The target is a YbjP/YqhG family protein from Enterobacteriaceae.

Target sequence: MKTFSLVALILLLCSCSAPHHDSTQAVKQFYTSWMTTFTNDVNPPDDTTALMQRYVAKEVILRLALIQSLYEQEIVGADYFMYAQDYAPEWIPQLRVGKAHPFLGGEKVDVLLGTESTPIHLEVYTRWEEGRWKIYRVRDADKGYEQPIYDAGAITQAEAWSA

Starting binder sequence: MSELEKYEEEVEEVVEEWEKAKEEGASKKELNKYFRELVRLAMKGLQSENPEVREVADEAIEYMFENMGLGSEEAFELYKTRGNR

All structures here, and the effects of every edit, are inferred from computational predictions rather than measured.

## Candidate 1

Following Arg40→Asp and Phe65→Asp, how does the binder compare with the reference, meaning the best design so far?

Prediction: It binds far worse, so the starting design remains the reference. Binder Arg40, in helix 2, forms a salt bridge with target Glu159, while Phe65, in helix 3, grazes target Gln53. The candidate has no reliable modelled position on the target. An aspartate could repel Glu159, but the two edits cannot be judged separately.

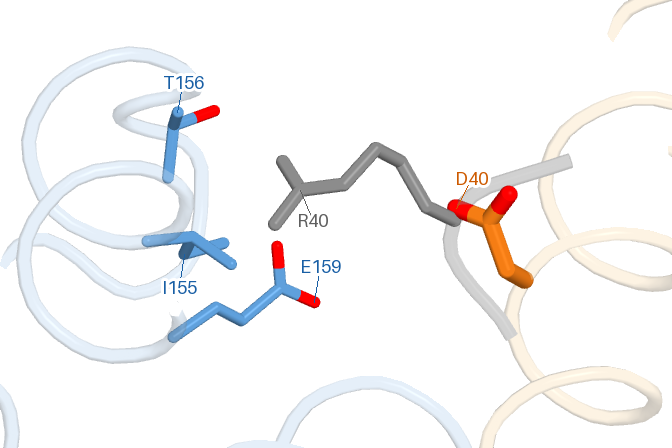
Arg40→Asp near target Ile155, Thr156 and Glu159, with the old side chain gray, the new one orange and target residues blue. In every panel, a dashed line is a polar contact in that particular model; some don't hold up in repeat predictions, and the text doesn't count them.

## Candidate 2

Suppose Met43→Arg were introduced into the binder. What would happen to its binding?

Prediction: It would probably weaken sharply, and the edit is dropped. Binder Met43, in helix 2, rests against target Leu62 and Arg63. No dependable complex emerges with arginine, plausibly because its positive charge suits neither a nonpolar leucine nor another arginine.

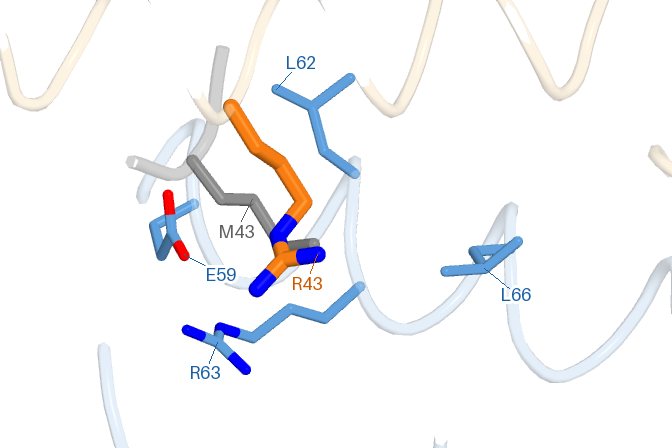
Met43→Arg beside target Glu59, Leu62, Arg63 and Leu66.

## Candidate 3

True or false: Arg36→Phe with Arg85→Trp would cost the binder some of its binding.

Prediction: True, much binding is lost, and neither edit is kept. From helix 2, binder Arg36 lies against target Leu66 and Leu70 and hydrogen-bonds to Ser69. The binder's last residue, Arg85, only brushes target Gln85. Phenylalanine cannot supply that hydrogen bond, and tryptophan adds bulk, but the candidate's placement is too uncertain to tell which matters.

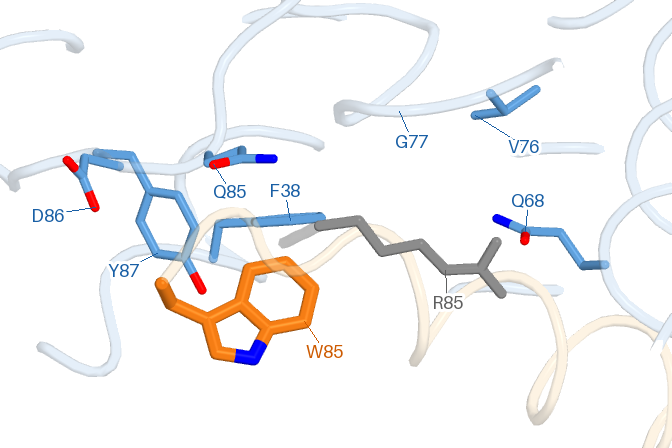
Arg85→Trp, laid onto the reference pose, near target Phe38, Gln85, Asp86 and Tyr87.

## Candidate 4

Following Ser72→Asn and Tyr79→Glu, how does the binder compare with the reference?

Prediction: It binds comparably, and the reference stands. Both edits lie in the binder's C-terminal loop, where position 72 makes no lasting contact either way. Tyr79 leans on target Ala65, whereas Glu79 just reaches target Thr48. The binder shifts, and its Lys80 loses contact with target Trp34 and Thr37, suggesting that these interactions are dispensable.

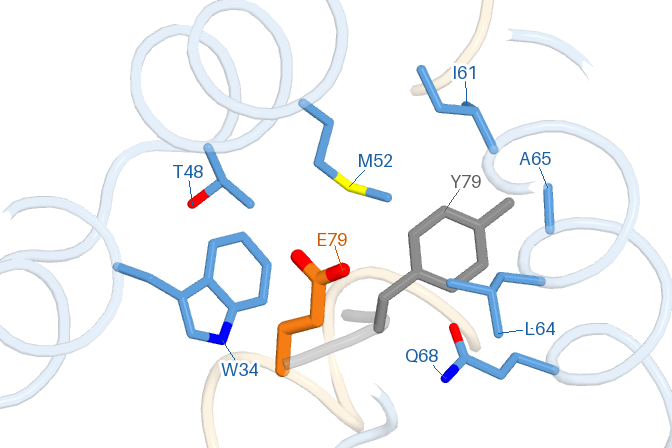
Tyr79→Glu with target residues including Trp34, Thr48 and Ala65.

## Candidate 5

Suppose Phe35→Val and Leu46→Lys were introduced into the binder. What would happen to its binding?

Prediction: It would probably weaken, so both edits are discarded. In helix 2, binder Phe35 covers target Ala65, and Leu46 skims target Lys58 and Leu62. The new contacts cannot be trusted. Valine may be too short to reach the small alanine, or the new lysine may be repelled by Lys58.

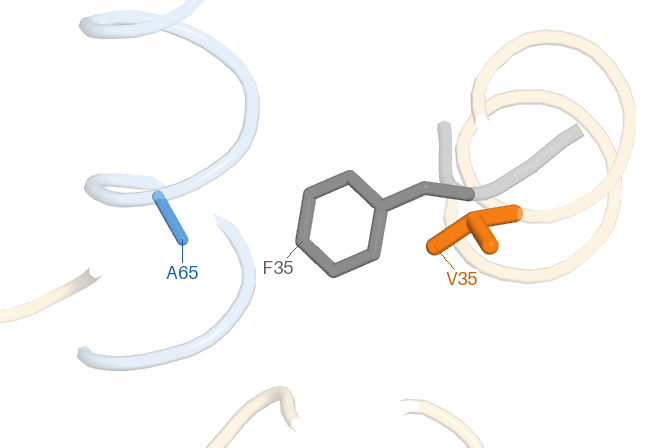
Phe35→Val opposite target Ala65.

## Candidate 6

True or false: Arg36→Asn with Gln47→Arg would cost the binder some of its binding.

Prediction: True, binding is lost, and the reference is unchanged. Binder Asn36 still meets target Leu66 but lacks arginine's contacts with Ser69 and Leu70. Further along helix 2, Arg47 replaces a hydrogen bond to target Glu59 with a salt bridge, yet approaches the like-charged target Arg63. The pose moves, rearranging the binder's loop contacts. Shorter reach at 36 or repulsion at 47 could outweigh the new salt bridge.

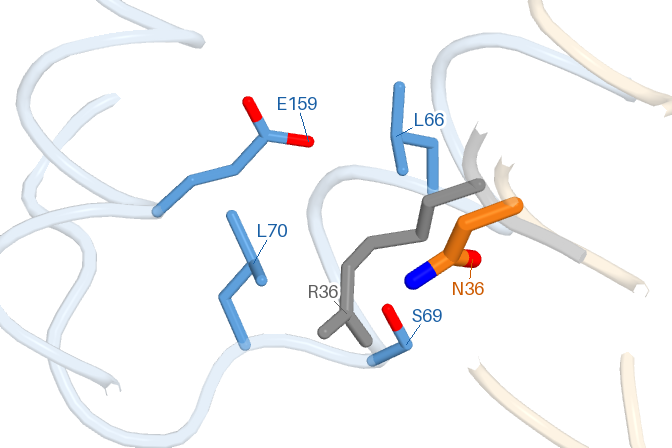
Arg36→Asn near target Leu66, Ser69, Leu70 and Glu159.

## Candidate 7

Following Met43→Tyr and Arg85→Ser, how does the binder compare with the reference?

Prediction: It binds worse and is set aside, with no convincing bound arrangement. Tyrosine's broad, rigid ring may fit poorly where flexible Met43 meets target Leu62 and Arg63. Binder Arg85 has only a glancing contact with target Gln85, though its replacement could contribute.

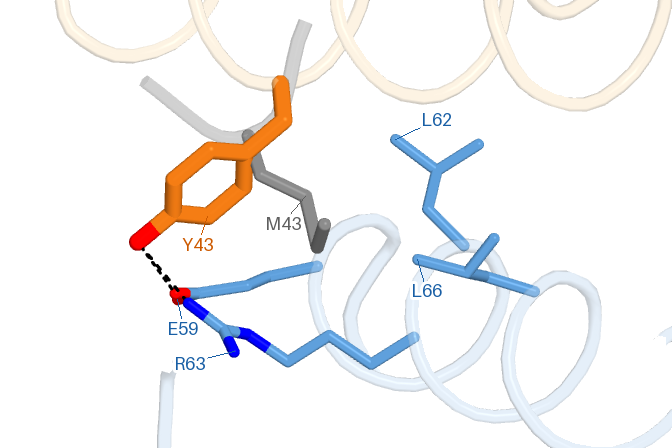
Met43→Tyr beside target Glu59, Leu62, Arg63 and Leu66.

## Candidate 8

Suppose Met43→Pro and Arg85→Ser were introduced into the binder. What would happen to its binding?

Prediction: It would probably fall steeply, and the edits are dropped. Again the binder cannot be placed reliably. Candidate 7 shares Ser85, so the deeper loss points to proline, which likely distorts helix 2 as well as removing methionine's reach toward target Leu62 and Arg63.

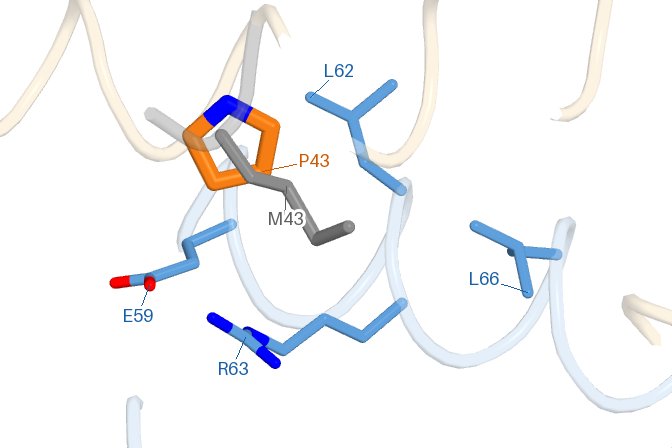
Met43→Pro, laid onto the reference pose, with target Glu59, Leu62, Arg63 and Leu66.

## Candidate 9

True or false: Tyr79→Gln with Gly83→Val would cost the binder some of its binding.

Prediction: False; binding is retained at about the same level, and the reference stays. Binder position 79 trades packing against target Ala65 for a hydrogen bond to Gln68. Where Gly83 hardly meets target Gln85, Val83 nestles among target Phe38, Asp79, Met82, Gln85, Asp86 and Tyr87. The pose shifts, and binder Phe65 settles against target Gln53. The contacts do not explain why this extra packing brings no gain.

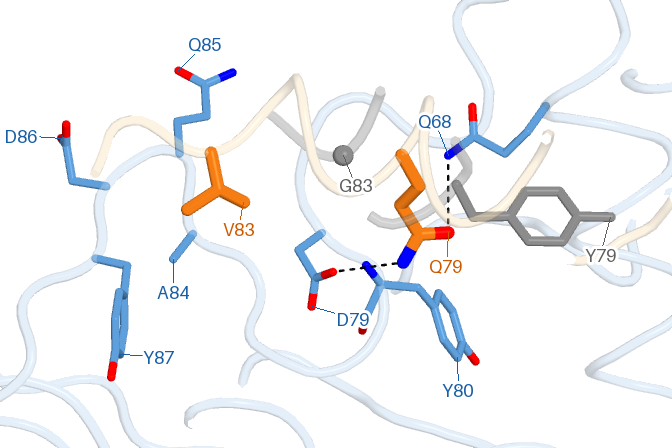
Tyr79→Gln and Gly83→Val near target Gln68, Asp79, Gln85, Asp86 and Tyr87.

## Candidate 10

Following Gln47→Gly, how does the binder compare with the reference?

Prediction: It binds comparably, and the edit is not adopted. Glycine gives up the hydrogen bond from binder Gln47 to target Glu59. The binder repositions, and its Lys80 gains a hydrogen bond to the backbone of target Thr37. The lost bond seems either minor or easily offset.

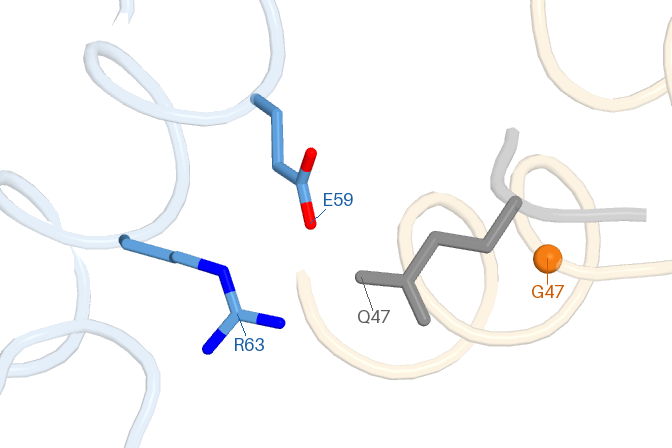
Gln47→Gly next to target Glu59 and Arg63.

## Candidate 11

Suppose Phe35→Asp and Leu70→Glu were introduced into the binder. What would happen to its binding?

Prediction: It would probably weaken greatly, so neither edit survives. Binder Phe35 sits against target Ala65, while the binder's loop residue Leu70 has no consistent partner. No credible complex is obtained. Burying an aspartate against alanine would be costly, although the new charge in the loop may also hurt.

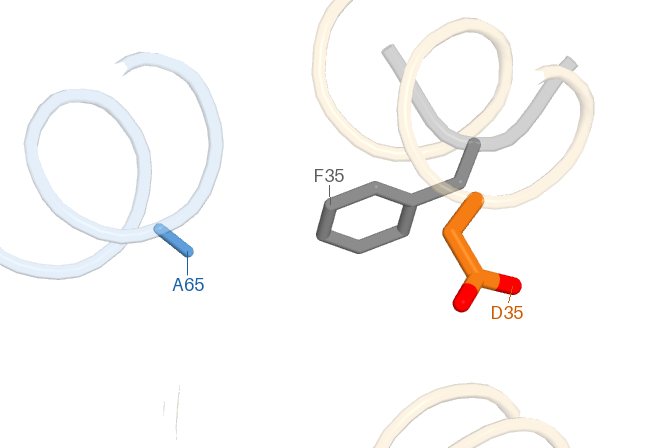
Phe35→Asp opposite target Ala65.

## Candidate 12

True or false: Leu78→Phe with Tyr79→Met would cost the binder some of its binding.

Prediction: False; it gains binding, and both edits enter the reference. In the binder's loop, Leu78 has no stable contact, but Phe78 lies against target Gln68 and Ser69. Met79 keeps tyrosine's contact with target Ala65 and adds Leu64. A wider ring and a flexible nonpolar chain may cover this target helix more closely, though neither edit can be credited alone.

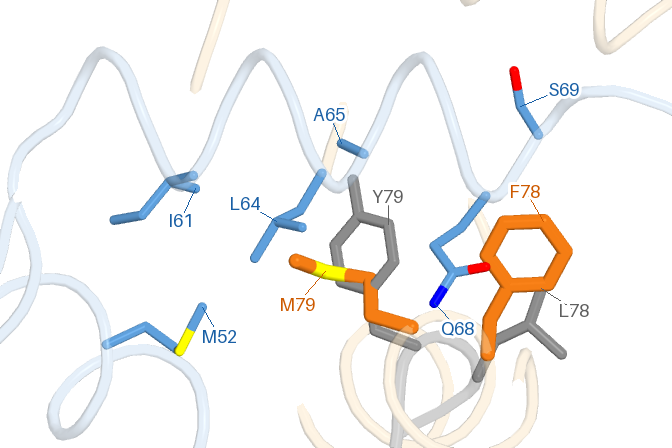
Leu78→Phe and Tyr79→Met near target Leu64, Ala65, Gln68 and Ser69.

## Candidate 13

Following Ala75→His, how does the binder compare with the reference?

Prediction: It binds far better and becomes the reference. Binder Ala75, in the loop, makes no sustained contact, whereas histidine reaches target Ala65. The pose adjusts: binder Phe65 now meets target Thr49 and Gln53, and binder Leu70 meets target Ile61, while binder Lys80 leaves target Trp34. Alanine's small side chain leaves room for a ring, and the gain probably reflects both this fit and the wider repacking.

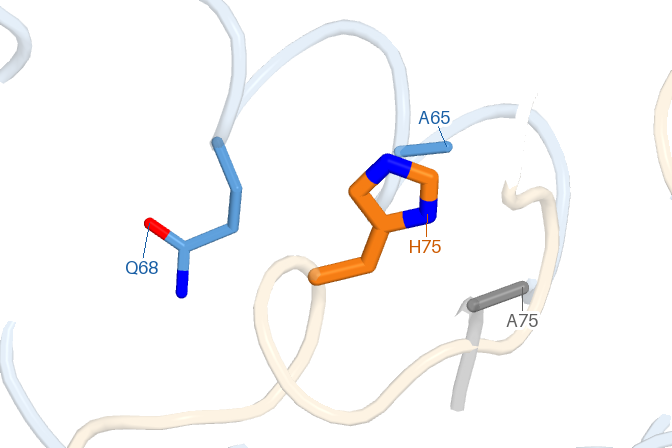
Ala75→His near target Ala65 and Gln68, with the old binder laid onto the new pose.

## Candidate 14

Suppose Lys80→Arg were introduced into the binder. What would happen to its binding?

Prediction: Probably little change at all, so the reference keeps lysine. Binder Lys80 hydrogen-bonds to target Thr37 and Thr48 and rests on Phe38. Arginine preserves the charge in the loop but only grazes Thr37 and Phe38, suggesting that those hydrogen bonds add little.

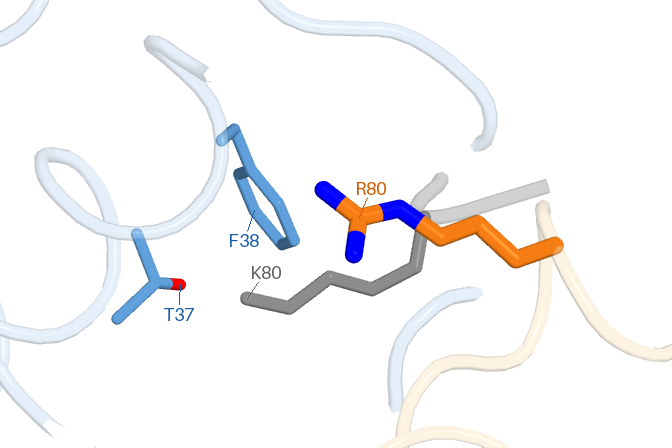
Lys80→Arg near target Thr37 and Phe38, with the old binder laid onto the new pose.

## Candidate 15

True or false: Met43→Leu with Lys80→Arg would cost the binder some of its binding.

Prediction: False; it gains binding, and both edits are carried forward. Binder Leu43 keeps methionine's contacts with target Leu62 and Arg63 and adds Glu59. Arg80 gives up lysine's contacts and just brushes target Gln85. Elsewhere, binder Ile61 reaches target Lys58, binder Met64 reaches target Leu62, and binder Phe78 exchanges target Gly77 and Ala78 for Leu64, while binder Arg40 leaves target Leu66.

Because Lys80→Arg alone changes little, leucine is the likely source of the gain. It is nonpolar, compact and comfortable in a helix, a combination that arginine, tyrosine and proline all lack.

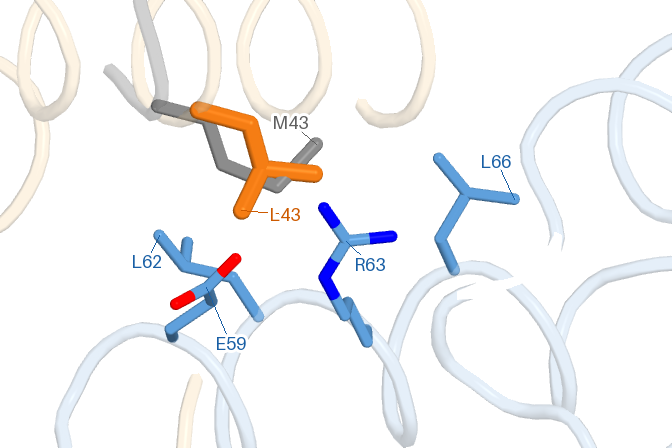
Met43→Leu beside target Glu59, Leu62, Arg63 and Leu66.

## Candidate 16

Following Thr81→Gly and Arg82→Lys, how does the binder compare with the reference?

Prediction: It binds comparably, and neither loop edit is kept. Binder Thr81 rests against target Asp86, whereas Gly81 merely skims Gln85, and position 82 has no regular partner in either form. Binder Arg80 picks up target Phe38, while binder Phe76 and Phe78 lose target Ile61 and Leu64, respectively. Threonine appears inessential here.

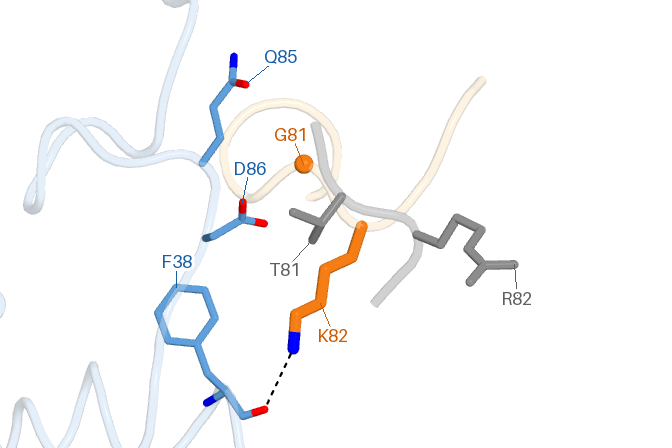
Thr81→Gly and Arg82→Lys near target Phe38, Gln85 and Asp86.

## Candidate 17

Suppose Arg40→Lys were introduced into the binder. What would happen to its binding?

Prediction: It would probably stay much the same, and the reference keeps arginine. Lysine preserves the salt bridge to target Glu159, so either positive side chain seems adequate. Binder Arg36 loses its own bridge to Glu159, and binder Met64 parts from target Leu62, without evident cost.

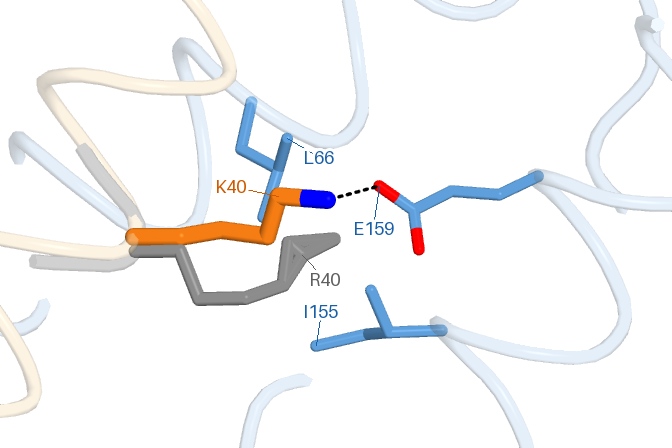
Arg40→Lys near target Leu66, Ile155 and Glu159.

## Candidate 18

True or false: Gly71→Arg with Met79→Ile would cost the binder some of its binding.

Prediction: True, binding falls heavily, and the reference stands. The backbone of binder Gly71 hydrogen-bonds to target Thr49, whereas Arg71 forms a salt bridge with target Asp46. Binder Met79 by now lies among target Phe38, Asp79, Gln85 and Asp86, of which isoleucine retains only Asp79. The pose shifts, with binder Met64 and Leu70 losing target Leu62, and binder Phe65 losing target Ile61. The loop may depend on glycine's backbone freedom, methionine's reach in this pose, or both.

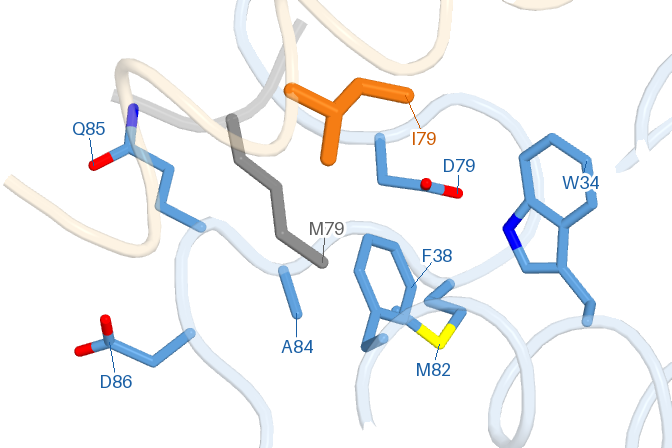
Met79→Ile among target residues including Phe38, Asp79, Gln85 and Asp86.

## What the target wants

The best design is candidate 15, which carries Met43→Leu, Ala75→His, Leu78→Phe, Tyr79→Met and Lys80→Arg and is predicted to bind far better than the start.

Final binder sequence: MSELEKYEEEVEEVVEEWEKAKEEGASKKELNKYFRELVRLALKGLQSENPEVREVADEAIEYMFENMGLGSEEHFEFMRTRGNR

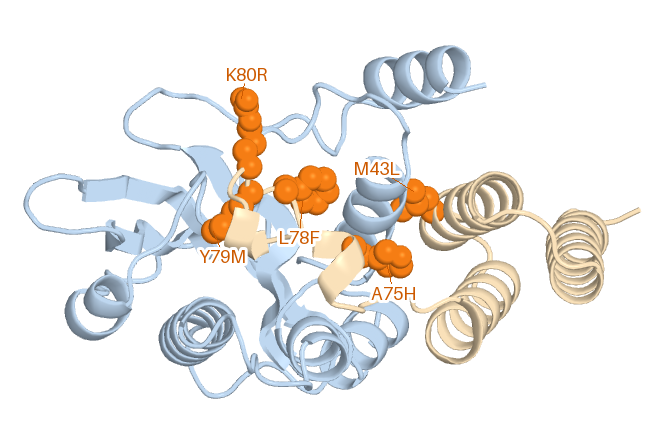
The whole final complex, with the target pale blue, the binder pale orange and side chains that differ from the start as orange spheres.

The predictions favor close, largely nonpolar coverage of the target helix bearing Leu62, Ala65 and Leu66. Binder helix 2 supplies Phe35, Val39 and a compact leucine at 43. Alongside them, the long Arg36 reaches target Ser69 and Leu70, and arginine or lysine at binder position 40 pairs with target Glu159. Binder Ile61, Met64 and Phe65 extend the packing from helix 3.

In the binder's loop, the predictions favor histidine at 75, the clearest single gain, and Phe78 together with Met79, while Phe76 packs broadly and Gly71 offers backbone hydrogen bonds. Binder positions 72 and 80 to 83 tolerate the edits tried, as does 47 with glycine.

They disfavor arginine at binder position 43, and probably proline and tyrosine too. Paired edits also counsel against shrinking or charging Phe35, replacing Arg36, placing acids at 40, 65 or 70, and combining Arg71 with Ile79. An added salt bridge is a poor predicted trade when established packing and hydrogen bonds are lost with it.